The target is a PEGA domain-containing protein from Pseudomonadota.

Target sequence: MEYVKITFPTNRLVYIDGEQNGCTNEVLRVDAGSHIFELGNLENYRPSSRKVLVQDTTVLEPLEIAFYRKDA

Starting antibody Fv, with each chain numbered sequentially: VH: QVQLVQSGAEVKKPGASVKVSCKASGYTSTNYLMHWVRQAPGQGLEWMGWIDFDNGTTNYTQMFQGRVTMTRDTSISTAYMEVSRLRSDDTAVYYCARDIGEVIVSHYFPVWGKGTTVTVSS VL: QSALTQPPSASGSPGQSVTISCTGTSSEVVDFDLVSWYQQHPGKAPKLMIYEASKRASGVPDRFSGSKSGNTASLTVSGLQAEDEADYYCSSKLEGLKYVFGGGTKLTVL

Computed backbone of the complex, before any changes:
Amino acid sequence: MEYVKITFPTNRLVYIDGEQNGCTNEVLRVDAGSHIFELGNLENYRPSSRKVLVQDTTVLEPLEIAFYRKDA
Amino acid sequence: QVQLVQSGAEVKKPGASVKVSCKASGYTSTNYLMHWVRQAPGQGLEWMGWIDFDNGTTNYTQMFQGRVTMTRDTSISTAYMEVSRLRSDDTAVYYCARDIGEVIVSHYFPVWGKGTTVTVSS
Amino acid sequence: QSALTQPPSASGSPGQSVTISCTGTSSEVVDFDLVSWYQQHPGKAPKLMIYEASKRASGVPDRFSGSKSGNTASLTVSGLQAEDEADYYCSSKLEGLKYVFGGGTKLTVL
């Protein structure tokens, strides 16, 4: 059981491997291994998705995965 | 140079299953999505789903949920797509296609197999 | 109905320009920065022509160009040649890492 925190200036849905799983700026639970992360609403964020190997995390030290606004 | 080599044409009866293979050659990485796209005679392209060749996770369109199974064998660089409970309207050419994403998933298909014709007739 | 709508046909004379549209429906959110275009000749697999709205795939002539504006992507074929007669499909990503194709446009060279 691993922990990630997808960061973005606003709260959006998070998709993990194409399945809806929580929101940005929350600590989320995920299995160890590679996962594809993307946001909901598809607009005004970059990159469009990220494939990230998740390992060696804790709830107190989750892996942070950043997304940014396209217009920033 | 990446090529996708698909298995040969299949003729099936309604109610049967078909399993199409797609072998990737000229590329040894497992870090990609393999997509399956079908095209009924005289019709457009229809996306069916993908399999992550690295970890085996799958994502199917809702229409095919429960009838399609995608698998892969990394030791021979081959993806498989199986459709169960075949109907006559499953008659189509089935293509495999892949992205080129390593770190960022690309959302387009630069490499396509030549297609596998599946005919479902009584 | 697909989340992407294309005209069923388009035509032009040799040397002219033709533009094929790809318009989002209200049923699904489509990222038009990620639209790609495919050419398909009869009996052949689709061939990637344009990706990420406006980038040409390797080996594609510069007379093929892509653009987007609002809820519409466009493929323009200039200097039309006989071999451009084919079916053309747009595609993009949907939420949840799913994908869609437009219904296709048959381009006829007159």

All structures and outcomes described here are computed predictions, not measurements.

## Variant 1: VH 32, 52 and 104

Together, VH Y32S, D52Y and I104S give a better predicted binder, which becomes the current lead. VH Asp52 formed a salt bridge with target Lys51, whereas the tyrosine lies against target Ser34, His35 and Ile36. Nearby, VH Asn55 gains a hydrogen bond to target Asp17. Both new serines only graze the target, so aromatic coverage of this strand is a plausible source of the gain, though no change is isolated.

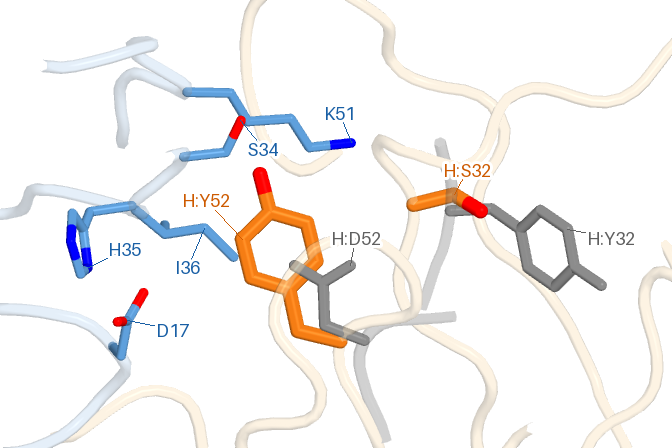
VH D52Y and Y32S, with old side chains in gray, new ones in orange, and target Asp17, Ser34, His35, Ile36 and Lys51 in blue. Dashes in these pictures mark polar contacts in a single prediction; the text follows the consensus of the predictions, so the two can differ.

## Variant 2: VH 33

VH L33W is strongly disfavored by the calculation. Tryptophan touches target Ile36 as leucine did, but VH Tyr52, Asp54 and Asn55 lose interactions with target His35, Ser34 and Asp17, respectively. The larger ring probably displaces CDR-H2, and the current lead keeps leucine.

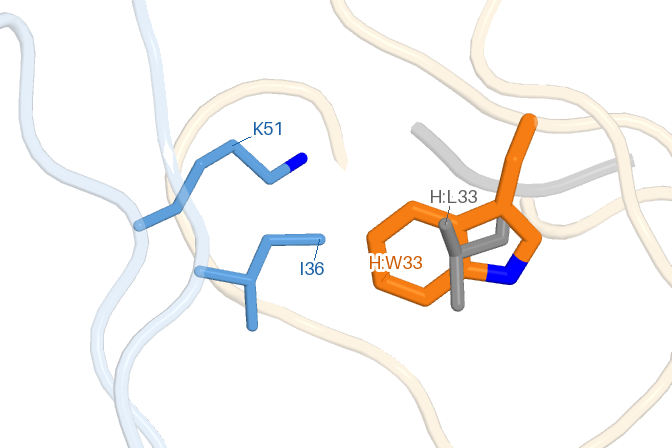
VH L33W with target Ile36 and Lys51.

## Variant 3: VH 33 and 52

With VH L33I and Y52K, the design is predicted to bind worse, so neither is kept. Isoleucine still meets target Ile36, and the lysine forms a salt bridge with target Asp17. However, the tyrosine's contact with target His35 disappears, as do the hydrogen bonds from VH Asp54 to target Ser34 and VH Asn55 to target Asp17. The new charge pair apparently fails to compensate.

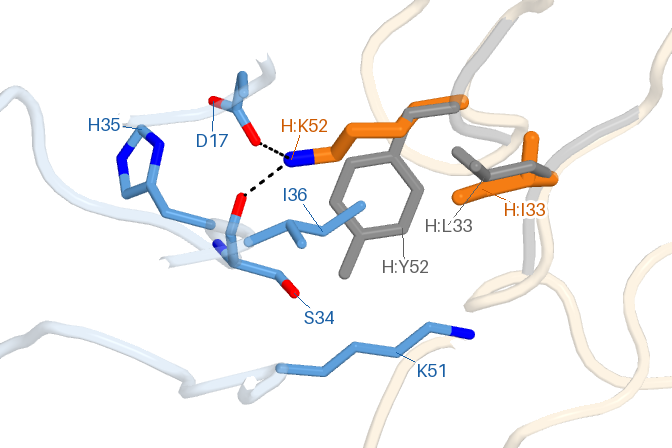
VH Y52K and L33I with target Asp17, Ser34, His35, Ile36 and Lys51.

## Variant 4: VH 31 and 54

VH N31A with D54P leaves predicted binding about the same, and the current lead stands. Alanine preserves the hydrogen bond to target Lys51, which comes from the binder's backbone. Proline rests against target Ser34 without the aspartate's hydrogen bond, but VH Tyr52 now supplies one, perhaps balancing the loss.

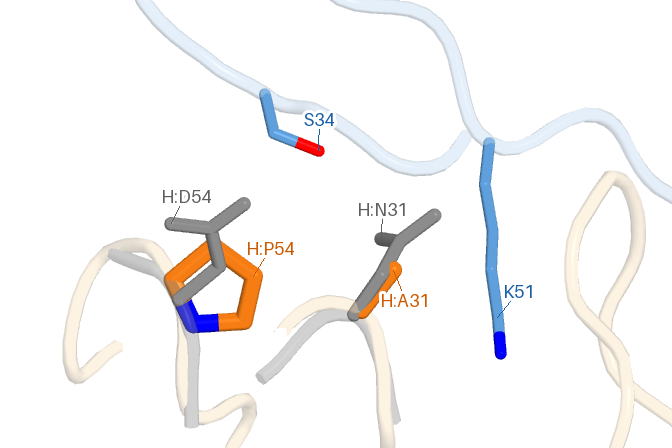
VH N31A and D54P with target Ser34 and Lys51.

## Variant 5: VH 55 and 57, VL 95

Combining VH N55L and T57Y with VL E95Y makes a much poorer predicted binder, which is set aside. Both new VH residues reach target His35, but leucine cannot reproduce the asparagine's hydrogen bonds to target Asp17 and Ser34. VL Tyr95 bonds to the backbone of target Asn41 and Leu42 while giving up the glutamate's bond to target Tyr15. Added bulk seems a poor substitute for these polar pairings.

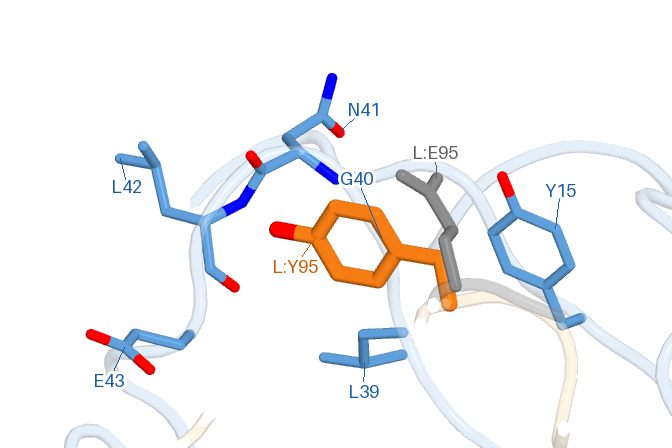
VL E95Y with target Tyr15 and the stretch from Leu39 to Glu43.

## Variant 6: VH 33 and 52

The calculation disfavors VH L33F with Y52F, and both are dropped. Each phenylalanine contacts target Ile36, but VH 52 no longer covers target Ser34 and His35. VH Asp99 also loses its salt bridge to target Lys51, and VH Val103 its backbone hydrogen bond to that residue. Either the missing hydroxyl or the extra bulk at VH 33 could be responsible.

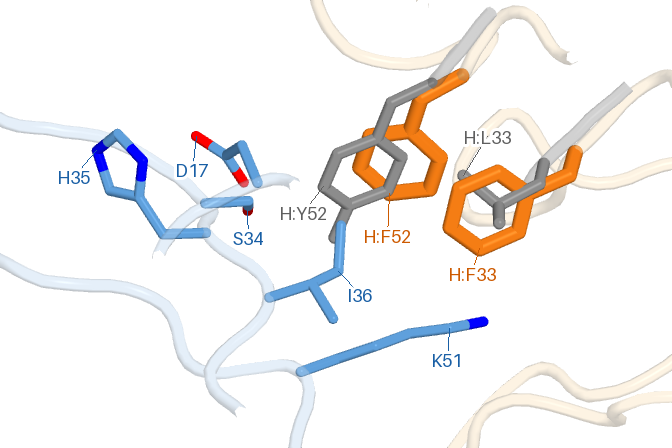
VH Y52F and L33F with target Asp17, Ser34, His35, Ile36 and Lys51.

## Variant 7: VH 31 and 101, VL 34

A variant carrying VH N31A, VH G101R and VL L34V is predicted to bind far worse and is discarded. Both VH positions retain their backbone hydrogen bonds to target Lys51, and VL 34 loses only a faint contact with target Ser48. The contacts do not explain so large a drop. N31A was tolerated in variant 4, which casts more suspicion on the other changes.

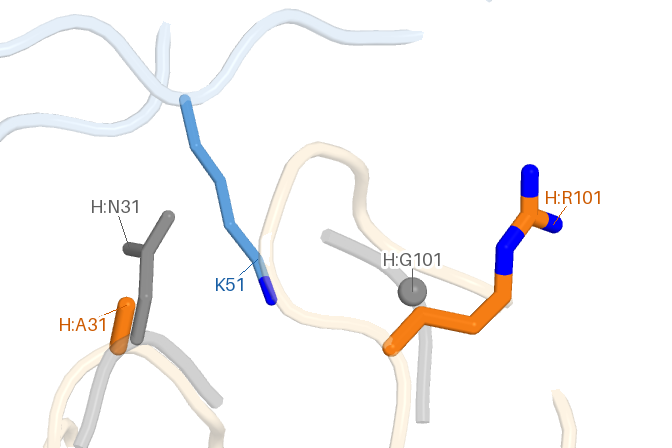
VH N31A and G101R with target Lys51.

## Variant 8: VH 101 and 103, VL 93

VH G101W and V103K, together with VL K93Y, are heavily disfavored by the calculation and are not adopted. The binding arrangement is too uncertain to assign new contacts. Tyrosine cannot maintain the salt bridge from VL Lys93 to target Glu38, and a lysine at VH 103 might be repelled by target Arg50 and Lys51, but both explanations are tentative.

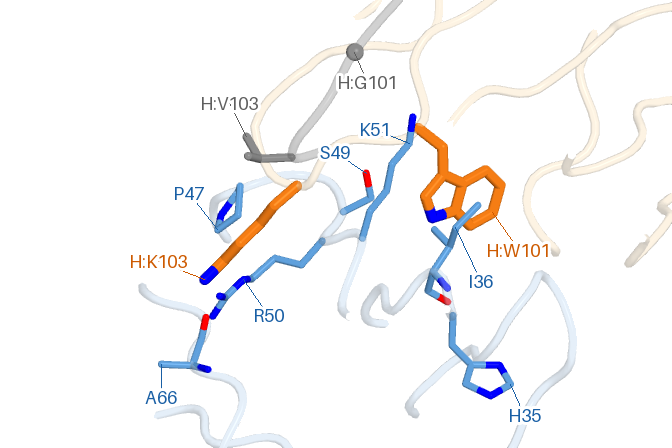
VH V103K and G101W laid onto the current lead's pose, with target residues including Ser49, Arg50 and Lys51.

## Variant 9: VH 52

On its own, VH Y52L yields a poorer predicted binder, so tyrosine stays. Leucine only brushes target Ser34 and Ile36 and misses His35, while VH Asn55 loses its bond to target Asp17. Hydrophobic character alone seems insufficient to replace the tyrosine's reach and flat surface.

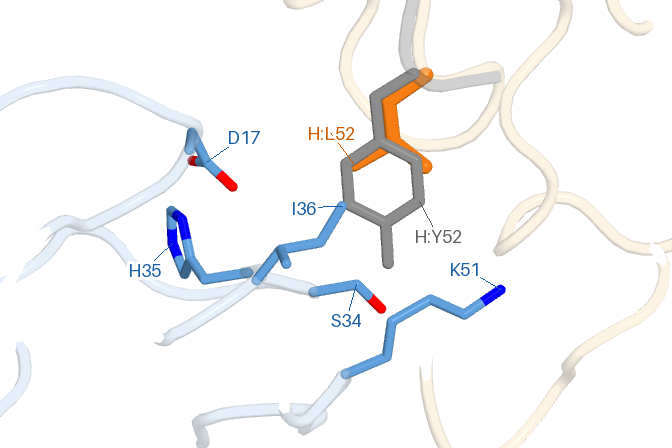
VH Y52L with target Asp17, Ser34, His35, Ile36 and Lys51.

## Variant 10: VH 52 and 101

VH Y52S with G101W is predicted to bind about as well as the current lead, which is retained. Neither new residue holds a lasting contact, and VH Asp99 and Val103 release target Lys51. Instead, VH Asp54 forms a salt bridge with that lysine, VH Val105 leans against it, and VH His107 bonds to target Ser49. This rearrangement may offset the loss of the tyrosine.

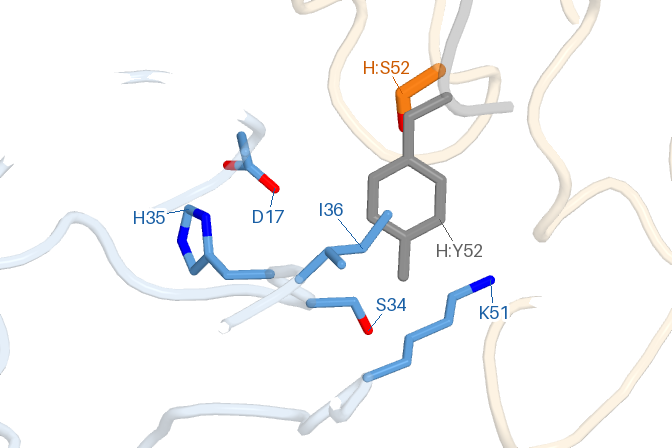
VH Y52S with target Asp17, Ser34, His35, Ile36 and Lys51.

## Variant 11: VH 103

VH V103E is favored by the calculation and joins the current lead. Its backbone hydrogen bond to target Lys51 is unchanged. Elsewhere, VL Val29 and Glu95 regain contact with target Leu42, and VL Asp31 no longer sits near the like-charged target Glu43. The new glutamate forms no salt bridge, though it may complement target Arg50 and Lys51 at a distance.

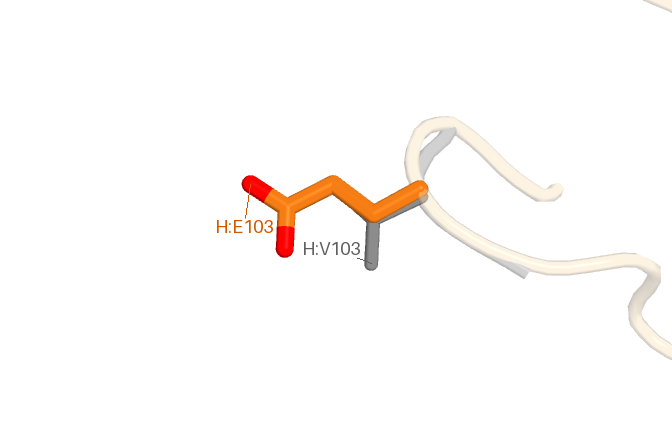
VH V103E, with no target residue close enough to be drawn.

## Variant 12: VH 52, 99 and 101

Introducing VH Y52T, D99Q and G101P produces a far poorer predicted binder, and none is carried forward. Threonine loses the tyrosine's hold on target Ser34 to Ile36, glutamine loses the salt bridge to target Lys51, and proline loses the backbone bond to it. VH Asp54 pairs with that lysine as in variant 10, so this pairing is no guarantee of recovery. Proline may also restrict the shape of CDR-H3.

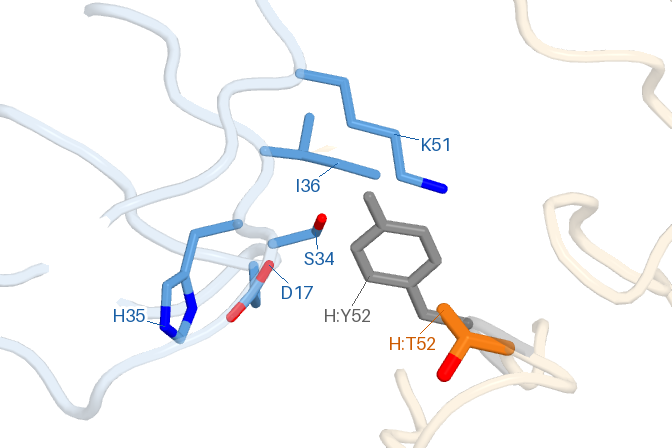
VH Y52T with target Asp17, Ser34, His35, Ile36 and Lys51.

## Variant 13: VL 29

With VL V29P, the design is predicted to bind better and becomes the current lead. Proline touches target Leu42 more lightly than valine did, so contacts do not account for the gain. It may help hold CDR-L1 in a suitable conformation.

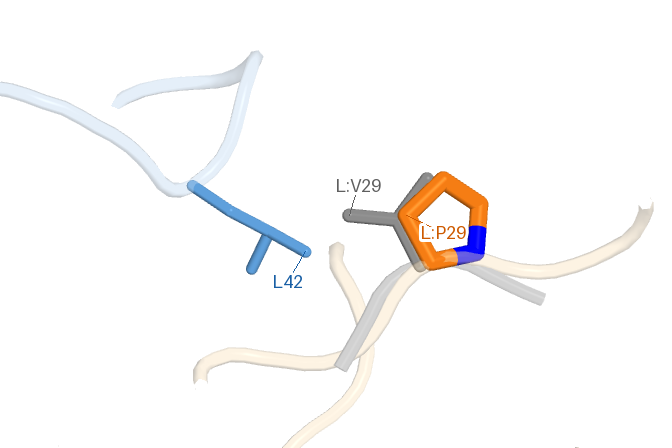
VL V29P with target Leu42.

## Variant 14: VH 32

The reversion VH S32Y makes essentially no difference to predicted binding, and serine remains. Either residue only skims target Lys51. This suggests that Y32S contributed little to the gain in variant 1.

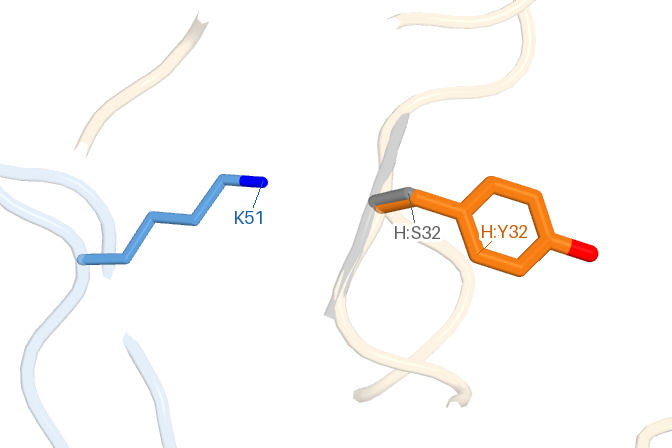
VH S32Y with target Lys51.

## Variant 15: VL 96

VL G96A is neither favored nor disfavored by the calculation, so the current lead keeps glycine. Alanine settles against target Tyr15 and makes a backbone hydrogen bond to target Glu38, where glycine had only glancing contacts. Closer contact here brings no evident advantage.

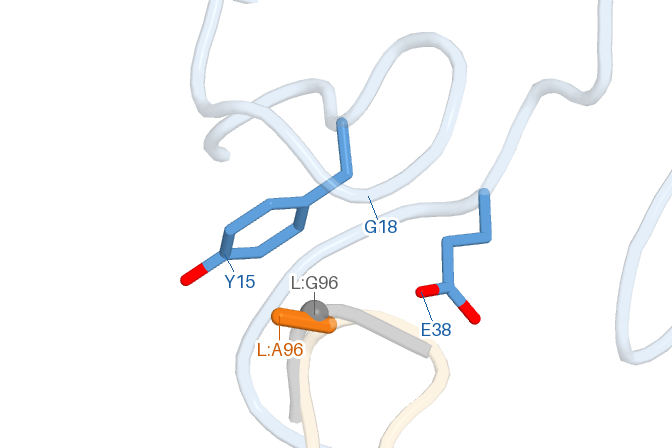
VL G96A with target Tyr15, Gly18 and Glu38.

## Variant 16: VH 110 and VL 97

VH P110D with VL L97G gives a better predicted binder, and both enter the current lead. VH 110 has no persistent target contact before or after. The glycine gives up the leucine's contacts with target Ile36 and Glu38, including a backbone hydrogen bond, and now just grazes the latter. VH Asp99 also loses its salt bridge to target Lys51. These losses do not explain the gain, which might reflect loop conformation and cannot be assigned to either change.

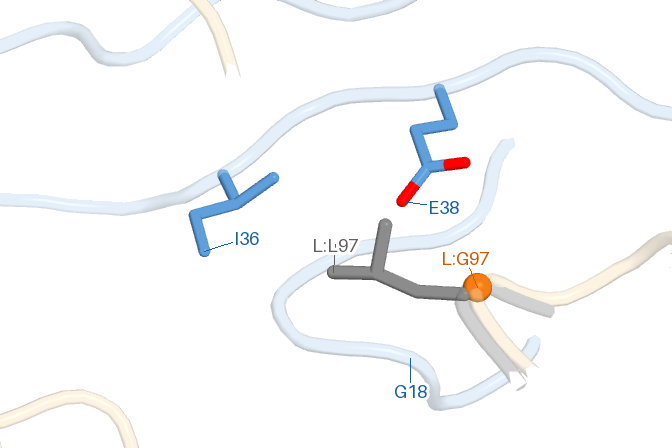
VL L97G with target Gly18, Ile36 and Glu38.

## The resulting design

Variant 16 is the best overall and is predicted to bind far better than the starting design, with a confidently modelled interface. It carries VH Y32S, D52Y, V103E, I104S and P110D, plus VL V29P and L97G.

Final sequence: VH: QVQLVQSGAEVKKPGASVKVSCKASGYTSTNSLMHWVRQAPGQGLEWMGWIYFDNGTTNYTQMFQGRVTMTRDTSISTAYMEVSRLRSDDTAVYYCARDIGEESVSHYFDVWGKGTTVTVSS VL: QSALTQPPSASGSPGQSVTISCTGTSSEPVDFDLVSWYQQHPGKAPKLMIYEASKRASGVPDRFSGSKSGNTASLTVSGLQAEDEADYYCSSKLEGGKYVFGGGTKLTVL

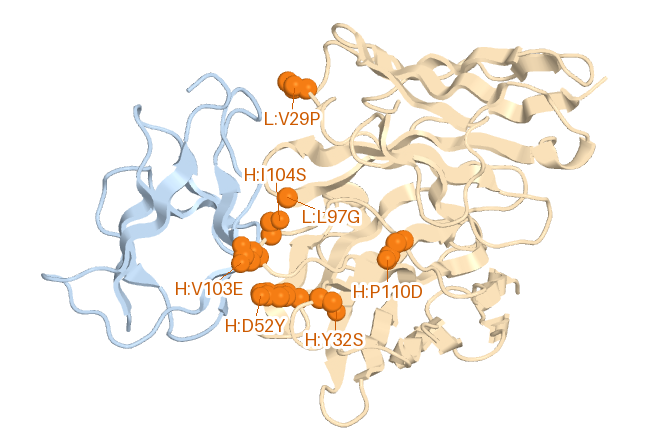
The whole final complex, with the target in pale blue, the binder in pale orange and side chains that differ from the start as orange spheres.

## What this target wants

The predictions favor covering the target strand from Ser34 to Ile36 with tyrosine at VH 52, supported by the modest aliphatic side chains of VH Leu33 and Val105. Small polar residues at VH 54 and 55 supply hydrogen bonds to target Ser34 and Asp17, while VH Trp50 and Thr57 rest against that aspartate. Target Lys51 is held through the backbone of VH 31, 101 and 103, with glutamate preferred over valine at 103, and VH His107 bonds to target Ser48.

On VL, the favored designs retain complementary polar groups: VL Asp33 pairs with target Lys70, VL Lys93 with target Glu38, and VL Glu95 with target Tyr15 and the backbone of target Asn41. Proline is favored at VL 29, while glycine at VL 97 is supported only in combination with VH Asp110.

The clearest things to avoid are tryptophan at VH 33 and leucine at VH 52, each disfavored alone. Combined changes also caution against trading polar partners for bulky residues, placing arginine or proline at VH 101, or putting positive charge at VH 103. Added contacts alone are a poor guide, since some predicted gains come with lighter contact.